Interviewer: What is the target, and where does the binder sit?

Designer: It is a bacterial cupin domain-containing protein. The binder, a nanobody, is modelled against largely hydrophobic strands and their neighbouring loops, mainly through CDR2 and CDR3.

Interviewer: The target sequence is: MSFENKYEVTSFNADINEFKVQAIFNDSYSKEIQILMPKGSMMQEHSAPAPIIVQVLKGEIDFIIDNKANNLKEFDCIRVKANIAHSLIAKDNSIIRLSLFKNDTFSRVCSVKIKQ

The starting nanobody, our first reference, is: QVQLVESGGGLVQAGGSLRLACIASGRTESIDTTAWFRQAPGKEREFVAAITGLIEGLYYGESVKGRFTISRDNAKNTVYLQMNRLKPEDTAVYFCAASEEYVVNVSNPEGYKFWGQGTQVTVSS

Modelled complex:
């Protein structure tokens, strides 16, 4: 779905009461997602078929790749290539911004074939 | 209001491949998370793989990582499980499951409201 207005203003600030995942922007170019992680919560290991950027807007997480923890605090971010497995553990109540980039249809459609 | 139908099961020799399909009908736009589970005779149900809509996450059970690939074709309302380098241990009934909400623990069957009837996969040695 195309972005029809000249601009949109919104906020990634929210109360952290429970684990929650919510799309903030979702258009033909990108998806921007808010993830609320109460202290001690985790996202089990997974990968995305497209490159991502993960930024800590509040709090602190361990971002784990290949059993190596990358501790990310407020304002820190990590850029991850497509298909790289990762997990997250919240060290404190955290607000996470996840950016997914959509304008690589060949890569997403052919990702399994590329690895063959 | 969502129905799931599995297809693609069958008999295959060890080292072979099969592709399972989970075809959704009804209110398919409401589905966020689709998963595959399997159950072998005398064993508990085991998580195989999941694909989520919101974060577009791909999840795999430890016993299938590197051999199985989950994917989605939204135009066909179908989630696929490509199973390569099959082993006799992969012999099971494979079930498709779906949730309208993001599933935090994708490995927990209780997170899924809708279930298919299952398709048999048999891997001979």
């Amino acid at each position: 779905m195309s972005f029809e207005n000249k601009y949109e203003v919104t906020s990634f600030n929210a109360d952290i009461n429970e684990f929650k995942v919510q799309a903030i922007f979702n258009d033909s170019y990108s998806k921007e997602i808010q993830i609320l992680m109460p202290k001690g919560s985790m996202m089990q290991e997974h990968s995305a078929p497209a490159p991502i950027i993960v930024q800590v807007l509040k709090g602190e997480i361990d971002f784990i790749i290949d059993n190596k923890a990358n501790n990310l605090k407020e304002f820190d971010c990590i850029r991850v290539k497509a298909n790289i497995a990762h997990s997250l553990i919240a060290k404190d109540n955290s607000i996470i911004r996840l950016s997914l980039f959509k304008n690589d249809t060949f890569s997403r459609v052919c990702s399994v074939k590329i690895k063959q | 209001q969502v129905q799931l139908v599995e297809s693609g099961g069958g008999l295959v020799q060890a080292g072979g491949s099969l592709r399972l399909a989970c075809i959704a009908s009804g209110r398919t736009e409401s589905i966020d998370t689709t998963a595959w589970f399997r159950q072998a005779p005398g064993k508990e149900r085991e998580f195989v793989a999941a694909i989520t809509g919101l974060i577009e996450g791909l999840y795999y059970g430890e016993s299938v990582k590197g051999r199985f690939t989950i994917s989605r074709d939204n135009a066909k309302n179908t989630v696929y499980l490509q199973m390569n380098r099959l082993k006799p241990e992969d012999t099971a009934v494979y079930f498709c499951a779906a949730s309208e909400e993001y599933v935090v623990n994708v490995s927990n069957p209780e997170g899924y409201k809708f279930w298919g009837q299952g398709t048999q996969v048999t891997v001979s040695s």

How should I read the comparisons?

Designer: Each mutant is built on and compared with the reference, the best design so far. Numbering is sequential along each chain, not an antibody scheme. All structures and binding outcomes are predictions, with no measurements behind them.

Interviewer: What is your best estimate for the binder substitutions Glu56→Ile and Leu58→Val: do they strengthen, weaken or preserve binding?

Designer: They weaken it greatly, by this estimate. In CDR2, Glu56 forms a salt bridge with target Lys31 and rests against Leu100, while binder Leu58 pairs backbones with target Ser47 and touches Pro49. The mutant has no reliable pose. Losing the charge pair is a plausible cause, though neither substitution is isolated.

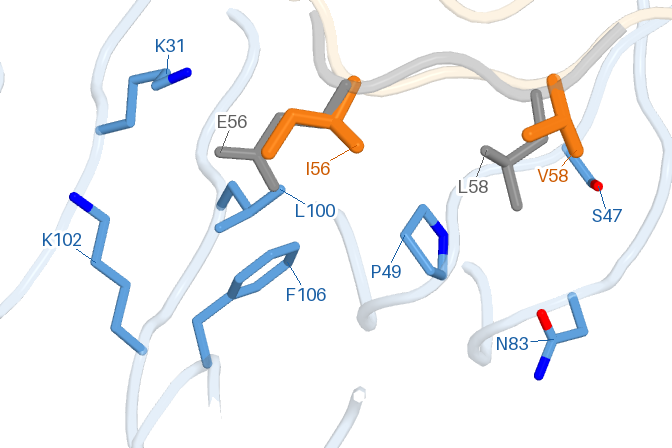
Glu56→Ile and Leu58→Val near target Lys31, Ser47 and Pro49, with old side chains gray, new ones orange and target residues blue. Throughout, dashed lines are the polar contacts of just the one model drawn; the discussion ignores those that don't recur across predictions.

Interviewer: How's binding affected by Tyr102→Arg with Val106→Leu?

Designer: Negatively, by a large predicted margin. In CDR3, Tyr102 lies against target Val21, and binder Val106 meets target Gln44 through packing and a backbone hydrogen bond. No dependable pose emerges, perhaps because arginine brings charge to a hydrophobic patch.

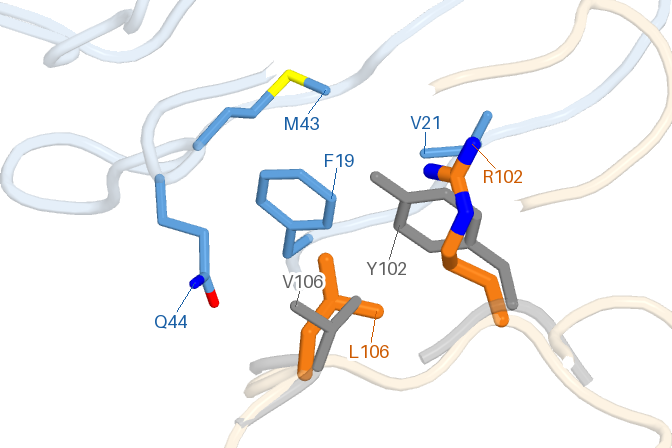
Tyr102→Arg and Val106→Leu overlaid on the reference pose, near target Val21 and Gln44.

Interviewer: Rank Gly53→Lys with Leu54→Ile against the reference: which binds more strongly?

Designer: The mutant appears stronger in the prediction and becomes the reference. Both CDR2 positions keep their backbone hydrogen bonds to target Lys31. Leucine touches target Val21, whereas isoleucine also reaches Gln22, Ala23 and Ile33. Binder Ile55 trades target Ile33 and His46 for Val21. Broader strand coverage may help, but Lys53 could contribute too.

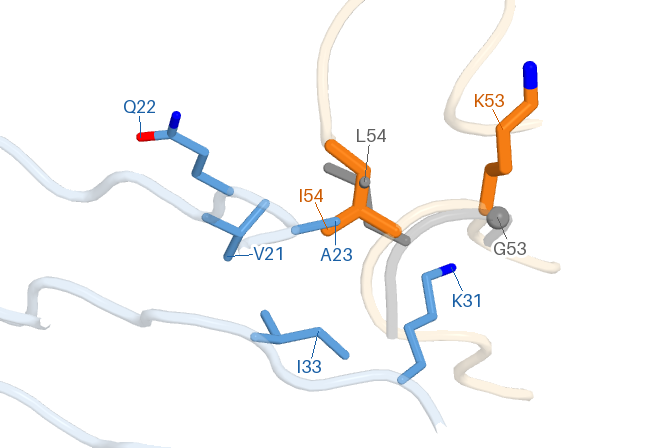
Leu54→Ile and Gly53→Lys beside target Val21, Gln22, Ala23, Lys31 and Ile33.

Interviewer: What happens to binding with Glu56→Gln and Tyr59→Asn?

Designer: It is expected to fall sharply. Gln56 still touches target Leu100 but, being neutral, loses the salt bridge to Lys31. Binder Asn59 exchanges tyrosine's packing against target Gln44 and His46 for a hydrogen bond to the Glu45 backbone. Binder Ile54, Ile55 and Val106 also lose contacts, and the new bond apparently cannot compensate.

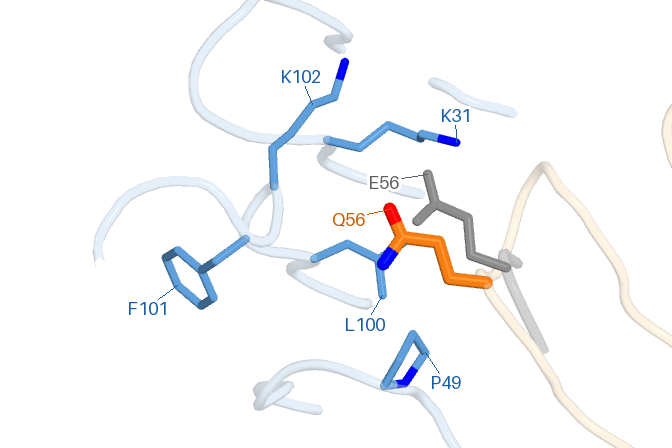
Glu56→Gln near target Lys31 and Leu100.

Interviewer: My colleague thinks Val106→Tyr with Ser107→Leu binds more poorly than the reference. Is that true?

Designer: No, predicted binding is comparable, and the reference stays. Tyr106 remains against target Gln44, but hydrogen bonding shifts to the Glu45 backbone. Binder Leu107 loses serine's hydrogen bond to target Gln44 and only grazes it. Gains and losses may cancel.

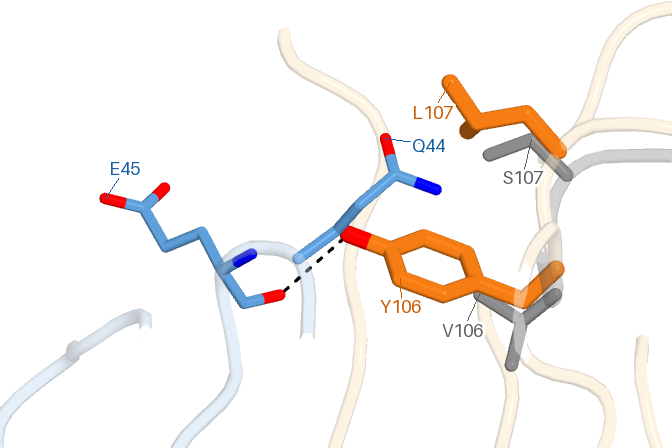
Val106→Tyr and Ser107→Leu beside target Gln44 and Glu45.

Interviewer: True or false: combining Glu56→Trp, Gly57→Lys, Leu58→Ile and Asn105→Thr would boost affinity.

Designer: False; predicted affinity drops steeply, with no trustworthy pose. Binder Gly57 and Asn105 scarcely meet the target in the reference. Tryptophan cannot keep the salt bridge to target Lys31, and branching at binder position 58 might disturb backbone pairing with target Ser47.

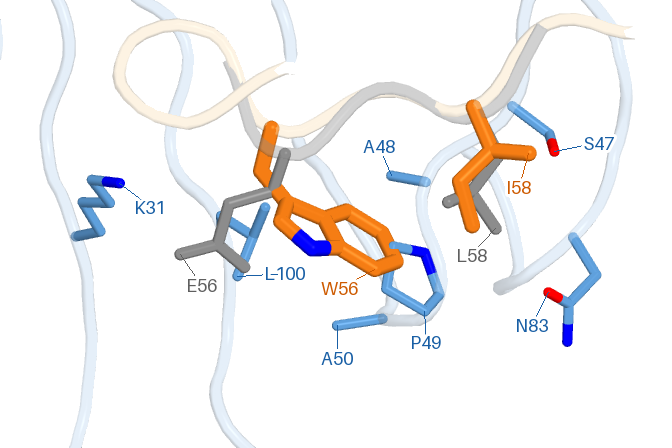
Glu56→Trp and Leu58→Ile overlaid on the reference pose, near target Lys31, Ser47 and Pro49.

Interviewer: Would you estimate that Ile55→Asn with Val104→Arg strengthens, weakens or preserves binding?

Designer: Weakens it severely, by this estimate. Ile55 rests on target Val21 and Leu98, and binder Val104 on target Phe19. The mutant cannot be placed with confidence, plausibly because polar groups are costly to bury against such nonpolar partners.

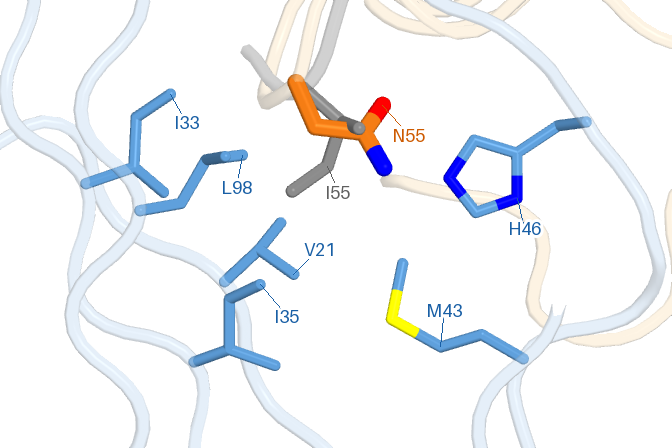
Ile55→Asn overlaid on the reference pose, near target Val21 and Leu98.

Interviewer: How's binding affected by Ile54→Thr with Ile55→Leu?

Designer: Very negatively, in the prediction, and the pose becomes uncertain. These isoleucines cover the target's strands around Val21, Ile33 and Leu98. Threonine adds polarity and leucine moves a branch, so either chemistry or shape could be responsible.

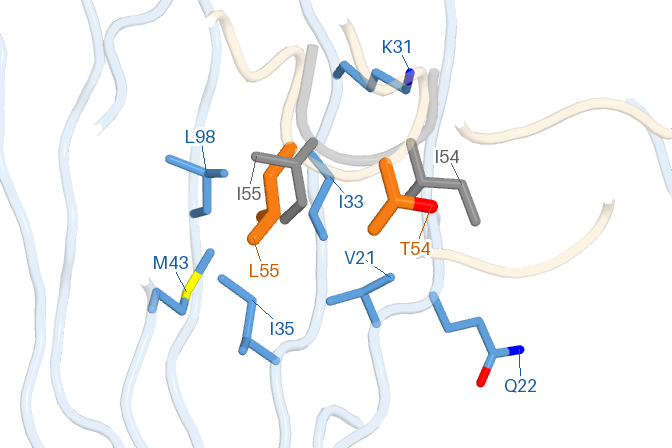
Ile55→Leu and Ile54→Thr overlaid on the reference pose, near target Val21, Ile33 and Leu98.

Interviewer: Rank Leu58→Tyr with Val104→Gln against the reference: which binds more strongly?

Designer: Neither; they look equivalent as modelled, so the reference stands. Tyr58 keeps the contacts with target Ser47 and Pro49. Binder Gln104 stays against target Phe19 and adds a hydrogen bond to the Met42 backbone, without evident net benefit.

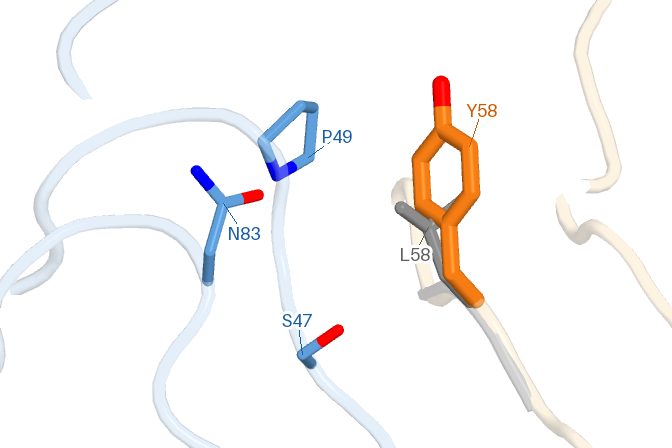
Leu58→Tyr beside target Ser47 and Pro49.

Interviewer: What happens to binding with Ile55→Leu, Gly57→Leu, Asn105→Leu and Ser107→Ile?

Designer: It is predicted to go far down. Leu55 swaps target Leu98 for Ile33 and Ile35, binder Leu57 settles against target His46 and Ala48, and binder Leu105 stays peripheral. Binder Ile107 loses the hydrogen bond to target Gln44. That loss, or losing glycine's backbone freedom, may outweigh the added packing.

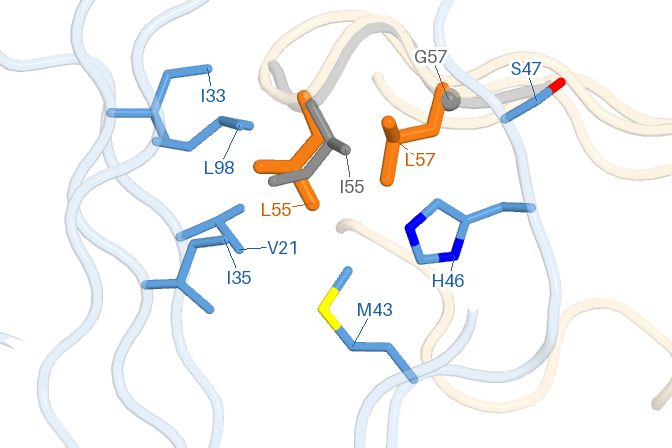
Ile55→Leu and Gly57→Leu near target Val21, Ile33, Ile35 and His46.

Interviewer: Is my colleague correct that Ile54→Leu with Ile55→Phe binds more poorly than the reference?

Designer: Yes, far more poorly by prediction, with no convincing pose. Leucine at 54 fits in the starting design, so I suspect phenylalanine is too bulky for isoleucine's place against target Val21 and Leu98.

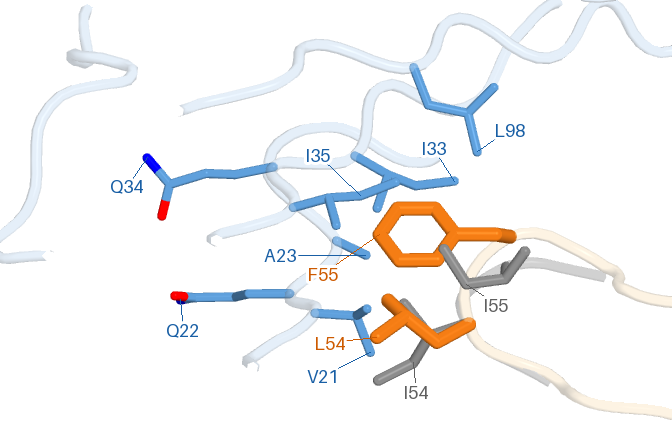
Ile55→Phe and Ile54→Leu overlaid on the reference pose, near target Val21, Ile33 and Leu98.

Interviewer: True or false: Ile54→His with Asn105→His would boost affinity.

Designer: False; computed affinity falls a long way, and the pose is unresolved. Binder Asn105 only brushes target Gln44, so the likelier cause is a flat, polar ring replacing isoleucine against target Val21 and Ala23.

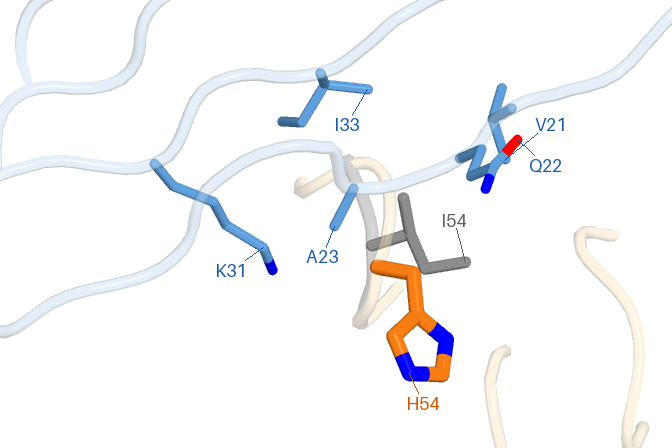
Ile54→His overlaid on the reference pose, near target Val21, Ala23 and Ile33.

Interviewer: What is your estimate for Ile54→Gln, Gly57→Thr, Val104→Ile and Asn105→Ser: stronger, weaker or preserved binding?

Designer: Much weaker, by this estimate, without a reliable pose. Position 104 stays hydrophobic, as should suit target Phe19, but binder position 54 again turns polar where it covers the strands. Replacing binder Gly57 may also strain the loop.

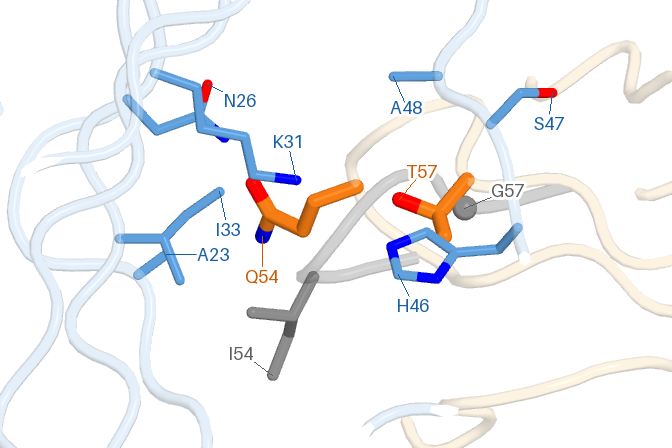
Ile54→Gln and Gly57→Thr overlaid on the reference pose, near target Ala23, Lys31 and His46.

Interviewer: How's binding affected by Thr52→Ala with Tyr102→Phe?

Designer: Positively, in the prediction, and this becomes the reference. Position 52 in CDR2 has no persistent target contact either way. Binder Phe102 touches target Phe19 and Val21, as tyrosine does in the outgoing reference. Elsewhere, binder Ile55 regains target His46 while some CDR2 packing disappears. Dropping the hydroxyl may suit the nonpolar patch, but the contacts don't clearly explain the gain.

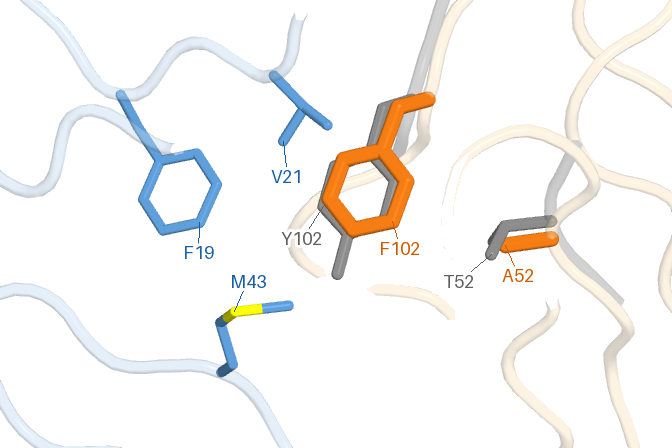
Tyr102→Phe and Thr52→Ala with target Phe19, Val21 and Met43.

Interviewer: Rank Asp32→Glu with Val104→Gln against the reference: which is stronger?

Designer: Neither; they are predicted to be equivalent, so the reference stays. Position 32 in CDR1 makes no lasting target contact with either side chain. Binder Gln104 again keeps target Phe19 and bonds to the Met42 backbone, perhaps only repaying the cost of shedding water.

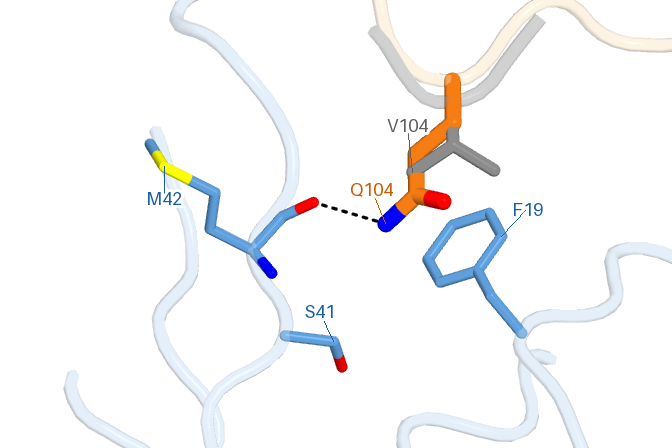
Val104→Gln beside target Phe19 and Met42.

Interviewer: What happens to binding with Ile54→Leu and Phe102→Ile?

Designer: It likely goes down, as modelled. Leu54 keeps isoleucine's contacts and adds target Ile33, though binder Ile55 loses target His46. Binder Ile102 retains target Val21 but no longer reaches Phe19, suggesting that an aromatic ring spans this patch better.

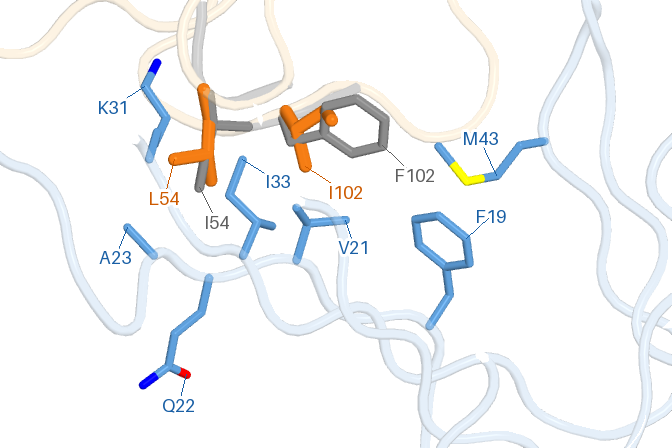
Ile54→Leu and Phe102→Ile near target Phe19, Val21 and Ile33.

Interviewer: My colleague expects poorer binding from Glu56→Asp, Val104→Gln, Ser107→Asn and Gly111→Ala together. Is that so?

Designer: No, this mutant is predicted to bind more strongly and becomes the reference. Asp56 keeps the salt bridge to target Lys31 and the contact with Leu100. Binder Gln104 adds its bond to target Met42, binder Asn107 preserves the hydrogen bond to target Gln44, and binder position 111 has no stable target contact. Binder Leu58 regains target Pro49. The shorter acid may seat CDR2 better, but no substitution can take sole credit.

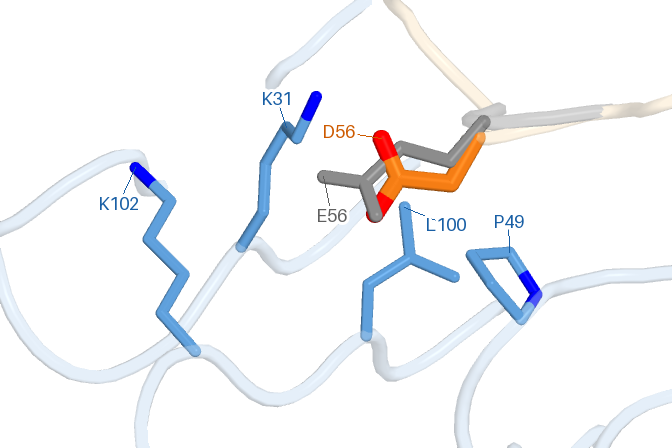
Glu56→Asp near target Lys31, Pro49 and Leu100.

Interviewer: Which design comes out best overall?

Designer: That one, with predicted binding far better than the start. It carries Thr52→Ala, Gly53→Lys, Leu54→Ile, Glu56→Asp, Tyr102→Phe, Val104→Gln, Ser107→Asn and Gly111→Ala.

Its sequence is: QVQLVESGGGLVQAGGSLRLACIASGRTESIDTTAWFRQAPGKEREFVAAIAKIIDGLYYGESVKGRFTISRDNAKNTVYLQMNRLKPEDTAVYFCAASEEFVQNVNNPEAYKFWGQGTQVTVSS

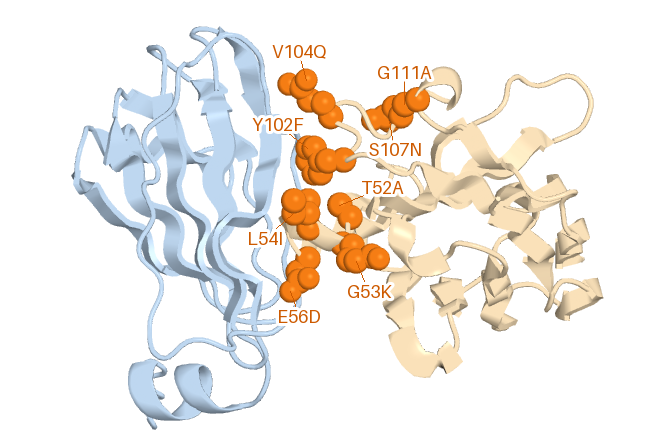
The final complex, with the target pale blue, the binder pale orange and side chains that differ from the start as orange spheres.

Interviewer: What does this target want from a binder?

Designer: In CDR2, the predictions favor isoleucines at 54 and 55 against the target's hydrophobic strands, and an acid at 56 for target Lys31. Binder position 58 pairs backbones with target Ser47 as either leucine or tyrosine, and binder Tyr59 covers target Gln44 and His46. Framework Lys65 supplies a salt bridge to target Glu45.

In CDR3, they favor an aromatic ring at 102 for target Phe19 and Val21. Binder position 104 accepts valine or glutamine. A small polar side chain at binder position 107 bonds to target Gln44, though one mutant holds level without it.

They disfavor mutants that remove the binder's charge at 56, make 54 polar, replace Ile55 or Gly57, or put arginine at 102 or 104. Because the substitutions all come in combinations, each of these preferences remains an inference.